# Mutating a minibinder against UPF0102 protein HY898_20175

The target was UPF0102 protein HY898_20175, from Myxococcota.

Target sequence: MSLPPQNKRSSRTPRTHTGARAESVVANYLVNLGFVILDRNVRVGHLEIDLLARLDDLVAVVEVRHRGSGSWQGPFESISPAKRERMRKAGKILWQRRFARDPTINRMRFDVAAVTFEVDDRASVEYVSAAF

Starting binder: MKEYKYSKTIYYETKDGENWLKIIASDNPEKLDEGEIFYLPNVPKEFIKKFMLAGTLKEIKKVIKELKKELKQ

This is the structural model for those sequences.
């Protein structure tokens, strides 16, 4: 009954099955910390924002990265200066479109999360707030 | 729009059903690997929220002081 239509679309999308799983892990992590997930995979120009989340008066623009077990690099080092600048520009556009007129929202922040998938199918989250 | 004046970083790790928090805080995001490190086991959820909202090293230290006060017997 619940078999979705199967075609080969999106086989070239940058977001893989592991990437989509990583986003879900981070979304659950944020919900457990009190965030509300506002949106996922938000397209702003040529950039796609992985997660948009809210905690009180704060909106976080969250980039999600994933790594296999044994990776020790921090999430901040994985985001190029050029991508950081594109994320800032996308954030300014989102702010003007969705948040600037909402008096209950006062702040926007750019966060990075790295998900490490363990051999036993567990996942751990390393979360960096205000990464840039 | 309002932005943080200073950068900070918070790690949060959960393993084996324990809830503990590693906070690495720096007012310079380029210097996170040189930031101050705080290890906080079994942090109540309301304090985790306070840490996630904190925007400066000073604010992180204030929340830590509040947490220690709450955890006294």
């Amino acid at each position: 009954m619940s078999l979705p239509p199967q075609n080969k679309r999106s086989s070239r999308t940058p977001r893989t099955h592991t990437g989509a799983r990583a986003e879900s892990v981070v979304a659950n992590y944020l919900v457990n910390l009190g965030f509300v997930i506002l949106d996922r995979n938000v397209r702003v120009g040529h950039l796609e924002i992985d997660l948009l989340a809210r905690l009180d008066d704060l909106v976080a623009v969250v980039e999600v990265r994933h790594r296999g077990s044994g990776s020790w690099q921090g999430p901040f080092e994985s985001i190029s200066p050029a991508k950081r600048e594109r994320m800032r520009k996308a954030g300014k556009i989102l702010w003007q479109r969705r948040f600037a007129r909402d008096p209950t929202i006062n702040r926007m922040r750019f966060d990075v999360a790295a998900v490490t998938f363990e051999v036993d199918d567990r996942a751990s989250v390393e979360y960096v707030s205000a990464a840039f | 729009m309002k932005e943080y004046k200073y950068s900070k970083t918070i790690y949060y790790e959960t393993k084996d059903g324990e809830n503990w928090l590693k906070i690495i805080a720096s007012d310079n995001p380029e210097k996170l690997d040189e930031g101050e490190i705080f290890y906080l086991p079994n942090v109540p959820k309301e304090f985790i929220k306070k840490f996630m909202l904190a925007g400066t090293l000073k604010e992180i230290k204030k929340v830590i002081k509040e947490l220690k006060k709450e955890l006294k017997q």

All structures and binding effects described here were predicted by computation, and none was measured.

1. The first mutant was Lys2→Arg/Lys8→Ile/Ile10→Leu/Glu13→Tyr. The binder's loop residue Lys2 had shared a backbone hydrogen bond with target Asn106. On its first strand, Lys8 lay near target Arg109, Ile10 grazed target Tyr127, Val128 and Ser129, and Glu13 had no lasting contact. Predicted binding hardly changed, so the starting design remained the incumbent. Arg2 lost the bond, and Ile8 and Leu10 only brushed the target. Any relief of charge repulsion at position 8 may have been offset.

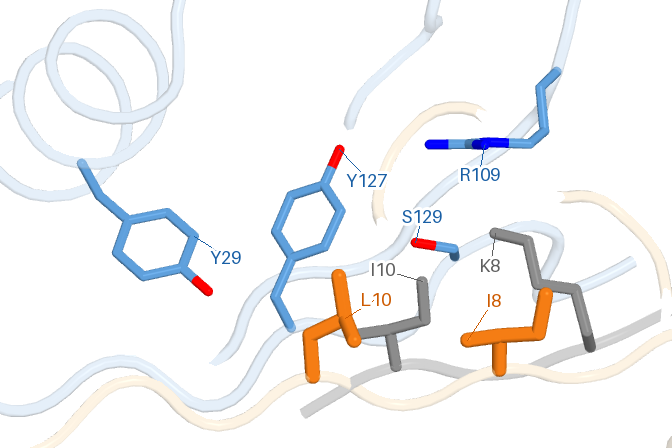
Lys8→Ile/Ile10→Leu near target Arg109, Tyr127 and Ser129, with old side chains gray, new ones orange and target residues blue. In every panel, a dashed line is a polar contact in that particular model; the description keeps to bonds found in a majority of the models.

2. Thr9→Ile/Met52→Phe altered the binder's first strand and first helix. Thr9 had rested on target Val128, while Met52 lay against target Leu33, Phe35 and Tyr127, its backbone bonded to Arg109. By the model, the mutant was about as likely to bind, and it was not kept. Ile9 paired backbones with target Tyr127, and Phe52 retained methionine's contacts while adding target Tyr29. This hydrophobic patch apparently had room for a ring.

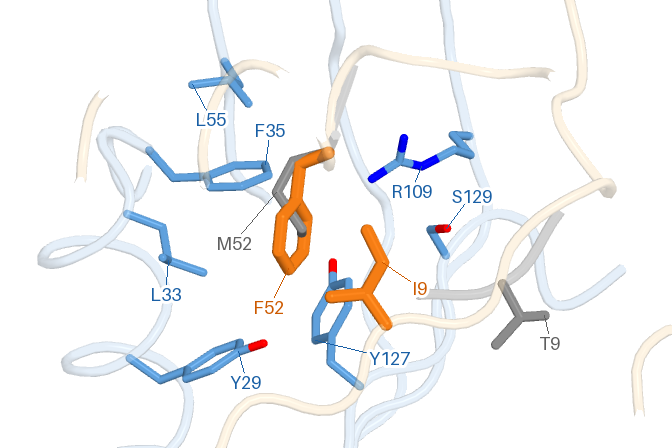
Thr9→Ile/Met52→Phe with target Tyr29, Leu33, Phe35 and Tyr127.

3. Glu30→Arg/Leu32→Val changed a binder loop where Glu30 had no regular partner and Leu32 just reached target Val128. The incumbent stayed, as predicted binding was similar. Neither new residue held a contact, suggesting that this loop contributed little.

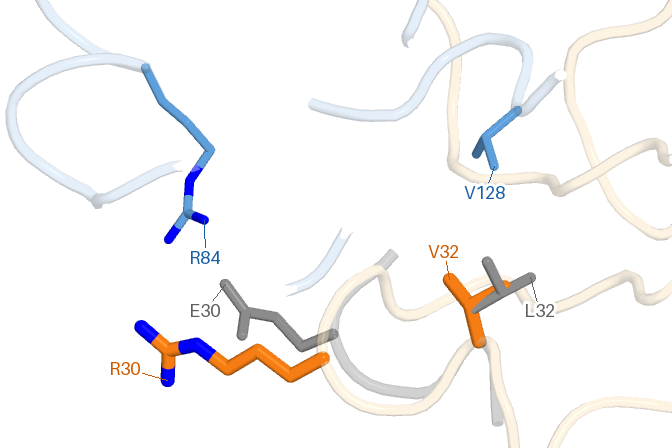
Glu30→Arg/Leu32→Val with target Arg84 and Val128.

4. Met52→Tyr replaced only the helix residue lying against target Leu33, Phe35 and Tyr127. It was predicted to impair binding and was dropped. The complex could not be modelled reliably. Since phenylalanine had been tolerated, albeit alongside another mutation, the likely problem was burying tyrosine's hydroxyl in a nonpolar patch.

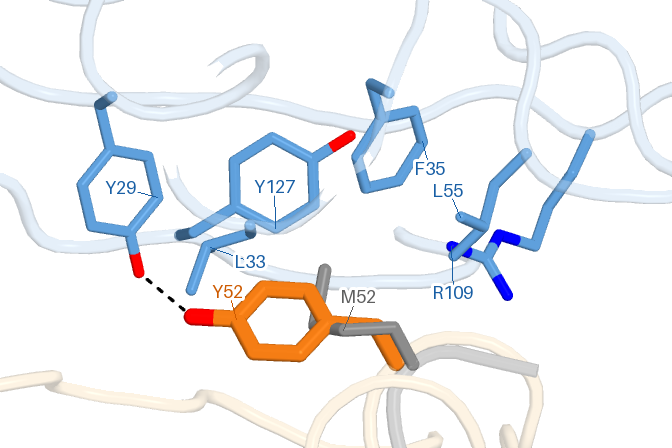
Met52→Tyr among target Leu33, Phe35 and Tyr127.

5. Thr9→Ile/Ile10→His changed neighbors on the first strand, where Thr9 had leaned on target Val128 and Ile10 made only glancing contacts. This mutant was more likely to bind, by the model, and became the incumbent. The binder shifted: Ile9 paired backbones with target Ser129, and His10 hydrogen-bonded to target Glu126 while lying against Val128. Binder Tyr11, Lys15 and Lys45 reached target Tyr29, Arg122 and Asn32, respectively, though Met52 left target Leu33 and Phe35. Better strand alignment may explain the gain, but neither mutation was tested alone.

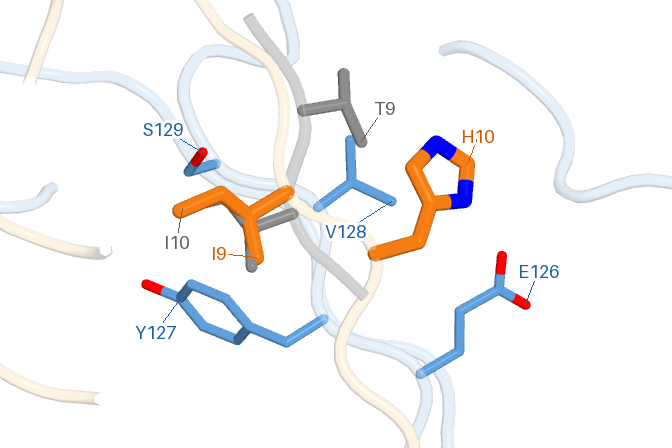
Thr9→Ile/Ile10→His beside target Glu126, Val128 and Ser129.

6. Next came Lys2→Ser/Glu3→Lys/Tyr4→Glu/Met52→Lys. In the binder's opening loop, Lys2 had bonded to the backbone of target Met108, Glu3 formed a salt bridge with target Arg88, and Tyr4 touched target Arg107. Met52 contacted target Tyr127 and Arg109. Predicted binding fell sharply, and the incumbent stood. No dependable structure emerged. Lys3 may have repelled its former partner, and Lys52 probably put a charge in nonpolar surroundings.

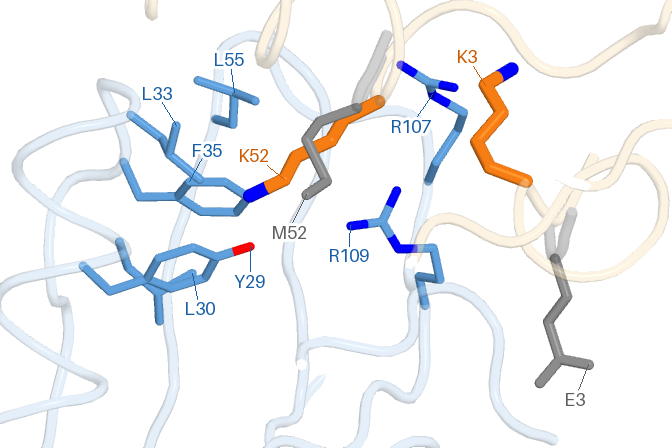
Glu3→Lys/Met52→Lys overlaid on the earlier pose, with target Leu33, Phe35, Arg107 and Arg109.

7. Lys2→Thr/Glu3→Ser/Glu13→Lys/Lys49→Glu again changed the loop partners of target Met108 and Arg88. Glu13 had paired backbones with target Val125, and helix residue Lys49 lay on target Leu55 while forming a salt bridge with Asp56. The model rated this mutant less likely to bind, and it was discarded. Its placement was uncertain, but repulsion between Glu49 and target Asp56 was one plausible cost.

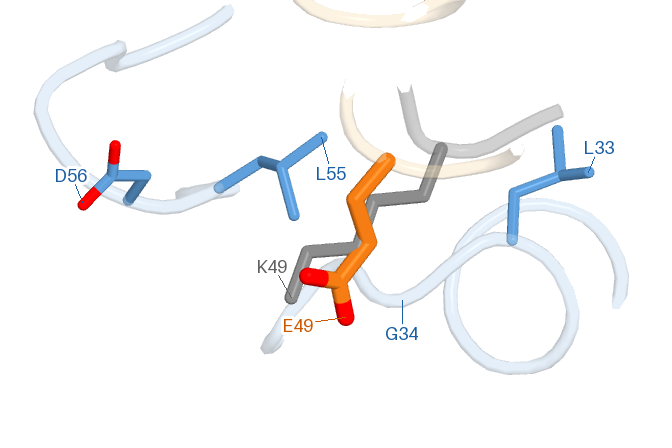
Lys49→Glu near target Leu55 and Asp56.

8. Glu13→Pro/Lys45→Arg/Lys49→Arg/Leu53→Ale altered the strand partner of target Val125 and three helix residues. Lys45 had contacted target Asn32 and Leu33, while Lys49 and Leu53 both met target Leu55 and Asp56. The set was predicted to impair binding and was not adopted. Arg49 kept the salt bridge, but Arg45 only skimmed the target and Ala53 retained just a backbone bond to target Arg107. Backbone pairing vanished at Pro13, which has no amide hydrogen to donate, and at Tyr11. Both a loosened strand and reduced helix packing probably contributed.

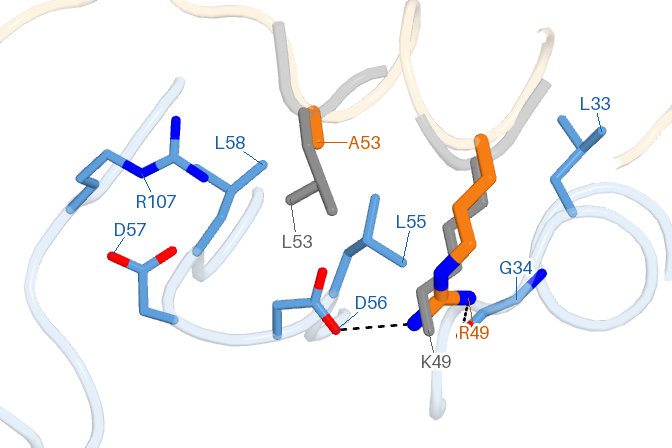
Lys49→Arg/Leu53→Ala with target Gly34, Leu55, Asp56 and Arg107.

9. In Tyr11→Trp/Met52→Ile, the old tyrosine had touched target Tyr29 and paired backbones with target Tyr127, on which Met52 also rested. Binding became far less likely, by the model, so the incumbent remained. Without a trustworthy structure the cause was unclear: tryptophan may have been too bulky, or branched isoleucine a poor substitute for flexible methionine.

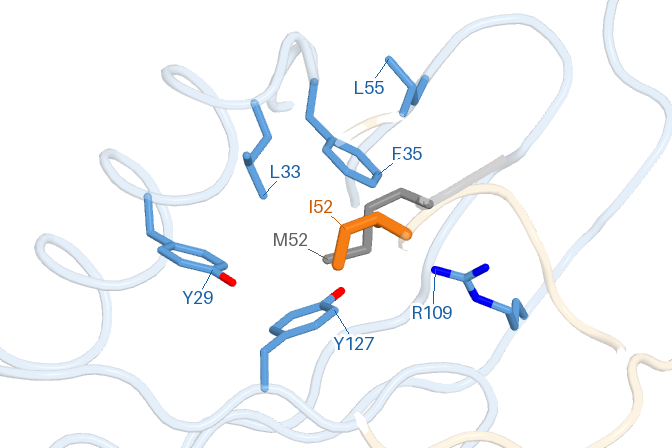
Met52→Ile beside target Leu33, Phe35 and Tyr127.

10. Lys15→Pro changed the loop after the first strand, where lysine had lain against target Arg122. It was predicted to improve binding and gave the new incumbent. Pro15 nestled against target Arg122, Ala123 and Ser124, although binder Lys45 stopped packing against target Asn32. Proline may have stiffened the loop in a suitable shape while removing a positive charge beside the arginine.

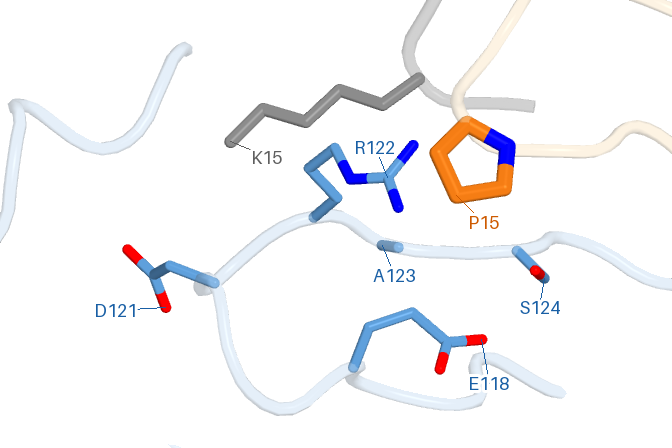
Lys15→Pro with target Arg122, Ala123 and Ser124.

11. Glu3→Lys/Tyr4→Glu/Tyr11→Val/Pro15→Glu followed. Glu3 had formed a salt bridge with target Arg88, Tyr4 now lacked a stable partner, Tyr11 lay against target Tyr29 and Tyr127, and Pro15 covered target Arg122 to Ser124. By the model, this mutant was less likely to bind, and it was set aside. Val11 preserved its backbone pairing and reached target Leu33, but Lys3 and Glu15 disengaged, and Glu13 lost its bond to target Val125. These losses probably outweighed the contacts gained.

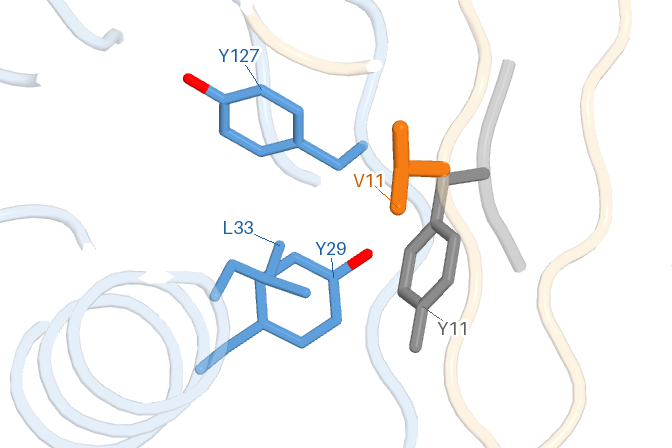
Tyr11→Val among target Tyr29, Leu33 and Tyr127.

12. Tyr4→Glu/His10→Glu/Tyr11→Pro/Pro15→Glu revisited three of those positions, including the backbone partner of target Tyr127, and added His10, which had rested on target Val128. A large predicted loss of binding left the incumbent in place. The model found no convincing arrangement. Pro11 would be expected to disrupt strand pairing, and Glu10 may have repelled target Glu126.

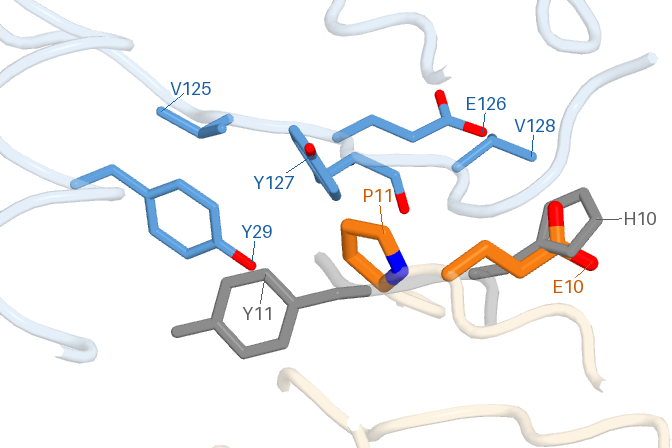
His10→Glu/Tyr11→Pro overlaid on the earlier pose, with target Glu126, Tyr127 and Val128.

13. Pro15→Glu/Leu53→Lys replaced the loop proline beside target Arg122 and the helix leucine against target Leu55 and Asp56. The pair was predicted to impair binding severely and was dropped. No reliable complex was obtained. Although each new charge had an opposite one nearby, close nonpolar packing perhaps mattered more at one or both sites.

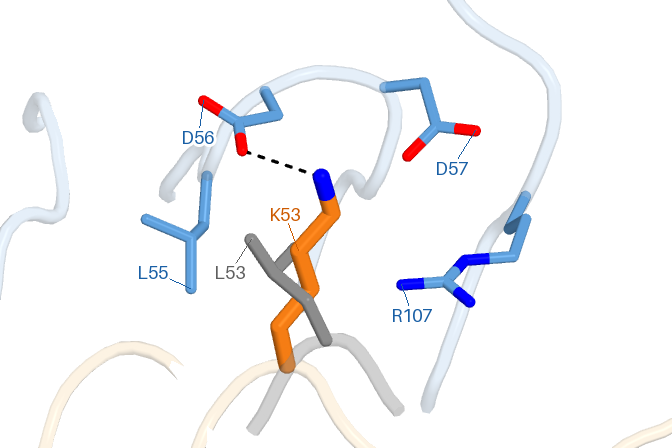
Leu53→Lys near target Leu55, Asp56 and Arg107.

14. Tyr11→Gly/Tyr12→Arg/Lys49→Glu/Leu53→Ala spanned strand and helix. Tyr11 had contacted target Tyr29 and Tyr127, Tyr12 met target Ser124 and Glu126, and both helix residues touched target Leu55. The model made binding much less likely, and the incumbent stayed. The binder could not be placed with confidence. Glycine and alanine presumably removed packing surface, and glycine may also have made the strand too flexible.

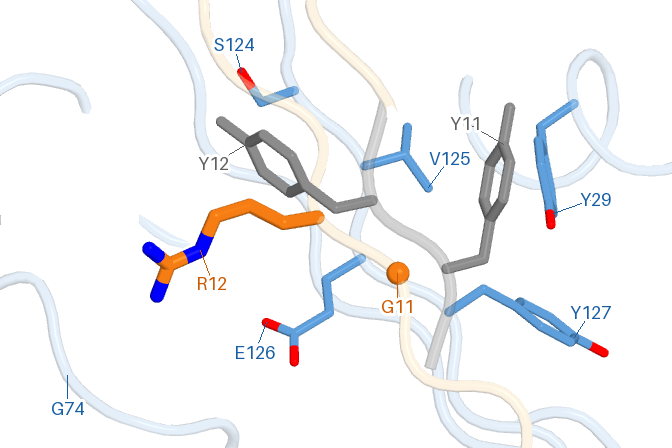
Tyr11→Gly/Tyr12→Arg overlaid on the earlier pose, with target Tyr29, Ser124, Glu126 and Tyr127.

15. Glu13→Phe changed only the strand residue whose backbone had paired with target Val125. Predicted binding declined, so the mutant was not kept. Phe13 merely grazed target Tyr29, and backbone pairing was lost at binder positions 9, 11 and 13, while Lys45 and Lys49 regained contacts. In this sequence, accommodating the ring seemingly pulled the strand out of alignment.

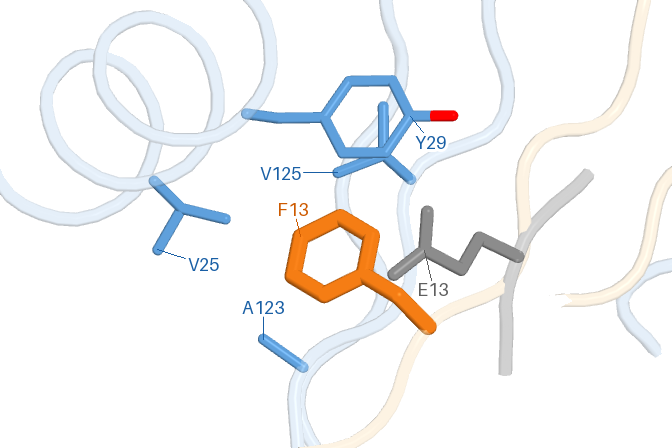
Glu13→Phe with target Val25, Tyr29 and Val125.

16. Tyr4→Trp enlarged a residue in the opening loop that had no persistent target contact. The model found binding about equally likely, and the incumbent was retained. Trp4 found no partner either, which probably explains the indifference.

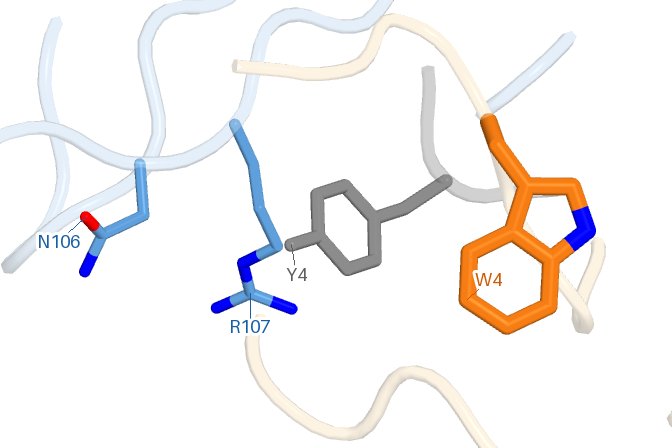
Tyr4→Trp near target Asn106 and Arg107.

17. In His10→Ile/Glu13→Phe/Ile37→Thr/Lys61→Leu, His10 had rested on target Val128 and Glu13 had paired with target Val125. Ile37, on the binder's third strand, and Lys61, on its second helix, had no lasting target contacts. The mutant was predicted to improve binding greatly and became the incumbent. Ile10 lay across target Glu126 and Val128, and Phe13 settled against target Tyr29 and Val125 with backbone pairing intact. Binder Lys8 gained hydrogen bonds to the backbone of target Ala130 and Ala131, and Met52 regained target Phe35. Strand-favoring isoleucine may have held the alignment that Phe13 alone had disturbed, but indirect effects of Thr37 and Leu61 could not be excluded.

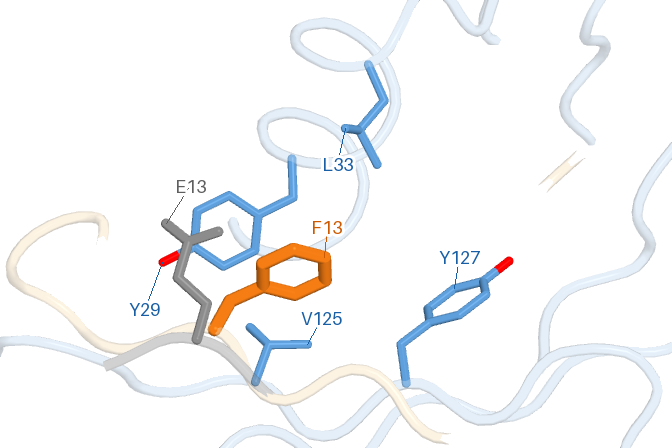
Glu13→Phe with target Tyr29, Leu33, Val125 and Tyr127.

Mutant 17 was the best design overall and, by the model, far more likely to bind than the start. It carried Thr9→Ile/Glu13→Phe/Lys15→Pro/Ile37→Thr/Lys61→Leu, with position 10 restored to isoleucine, and its interface was predicted with confidence.

Final binder: MKEYKYSKIIYYFTPDGENWLKIIASDNPEKLDEGETFYLPNVPKEFIKKFMLAGTLKEILKVIKELKKELKQ

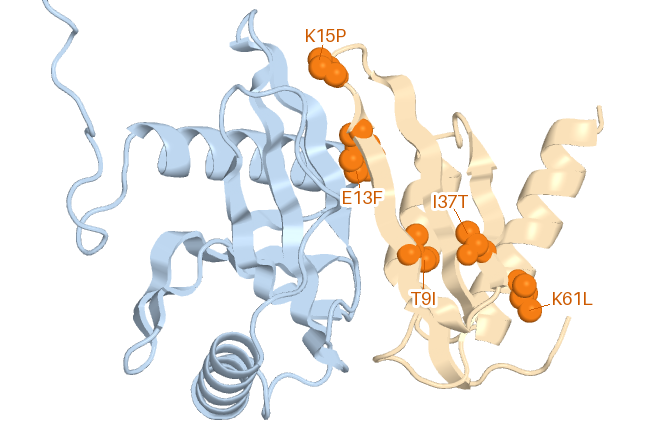
The final complex, with the target pale blue, the binder pale orange and side chains that differ from the start as orange spheres.

The predictions favored a binder strand whose Ile9, Tyr11 and Phe13 paired backbones with target Ser129, Tyr127 and Val125. Nonpolar Ile10 and aromatic Tyr12 added packing, while the ring at position 13 was favored only alongside other mutations. Lys8 donated hydrogen bonds at one end, and at the other, rigid Pro15 fitted against target Arg122 to Ser124 as binder Asp16 formed a salt bridge with that arginine.

They also favored a helix covering target Leu33, Phe35 and Leu55, using long lysines at binder positions 45 and 49 and hydrophobic residues at 48, 52 and 53, with methionine or possibly phenylalanine at 52. They argued against tyrosine at 52 and, on the weaker evidence of combined mutations, against proline or glycine within the strand, glutamate at 15 or 49, lysine at 52 or 53, and alanine at 53.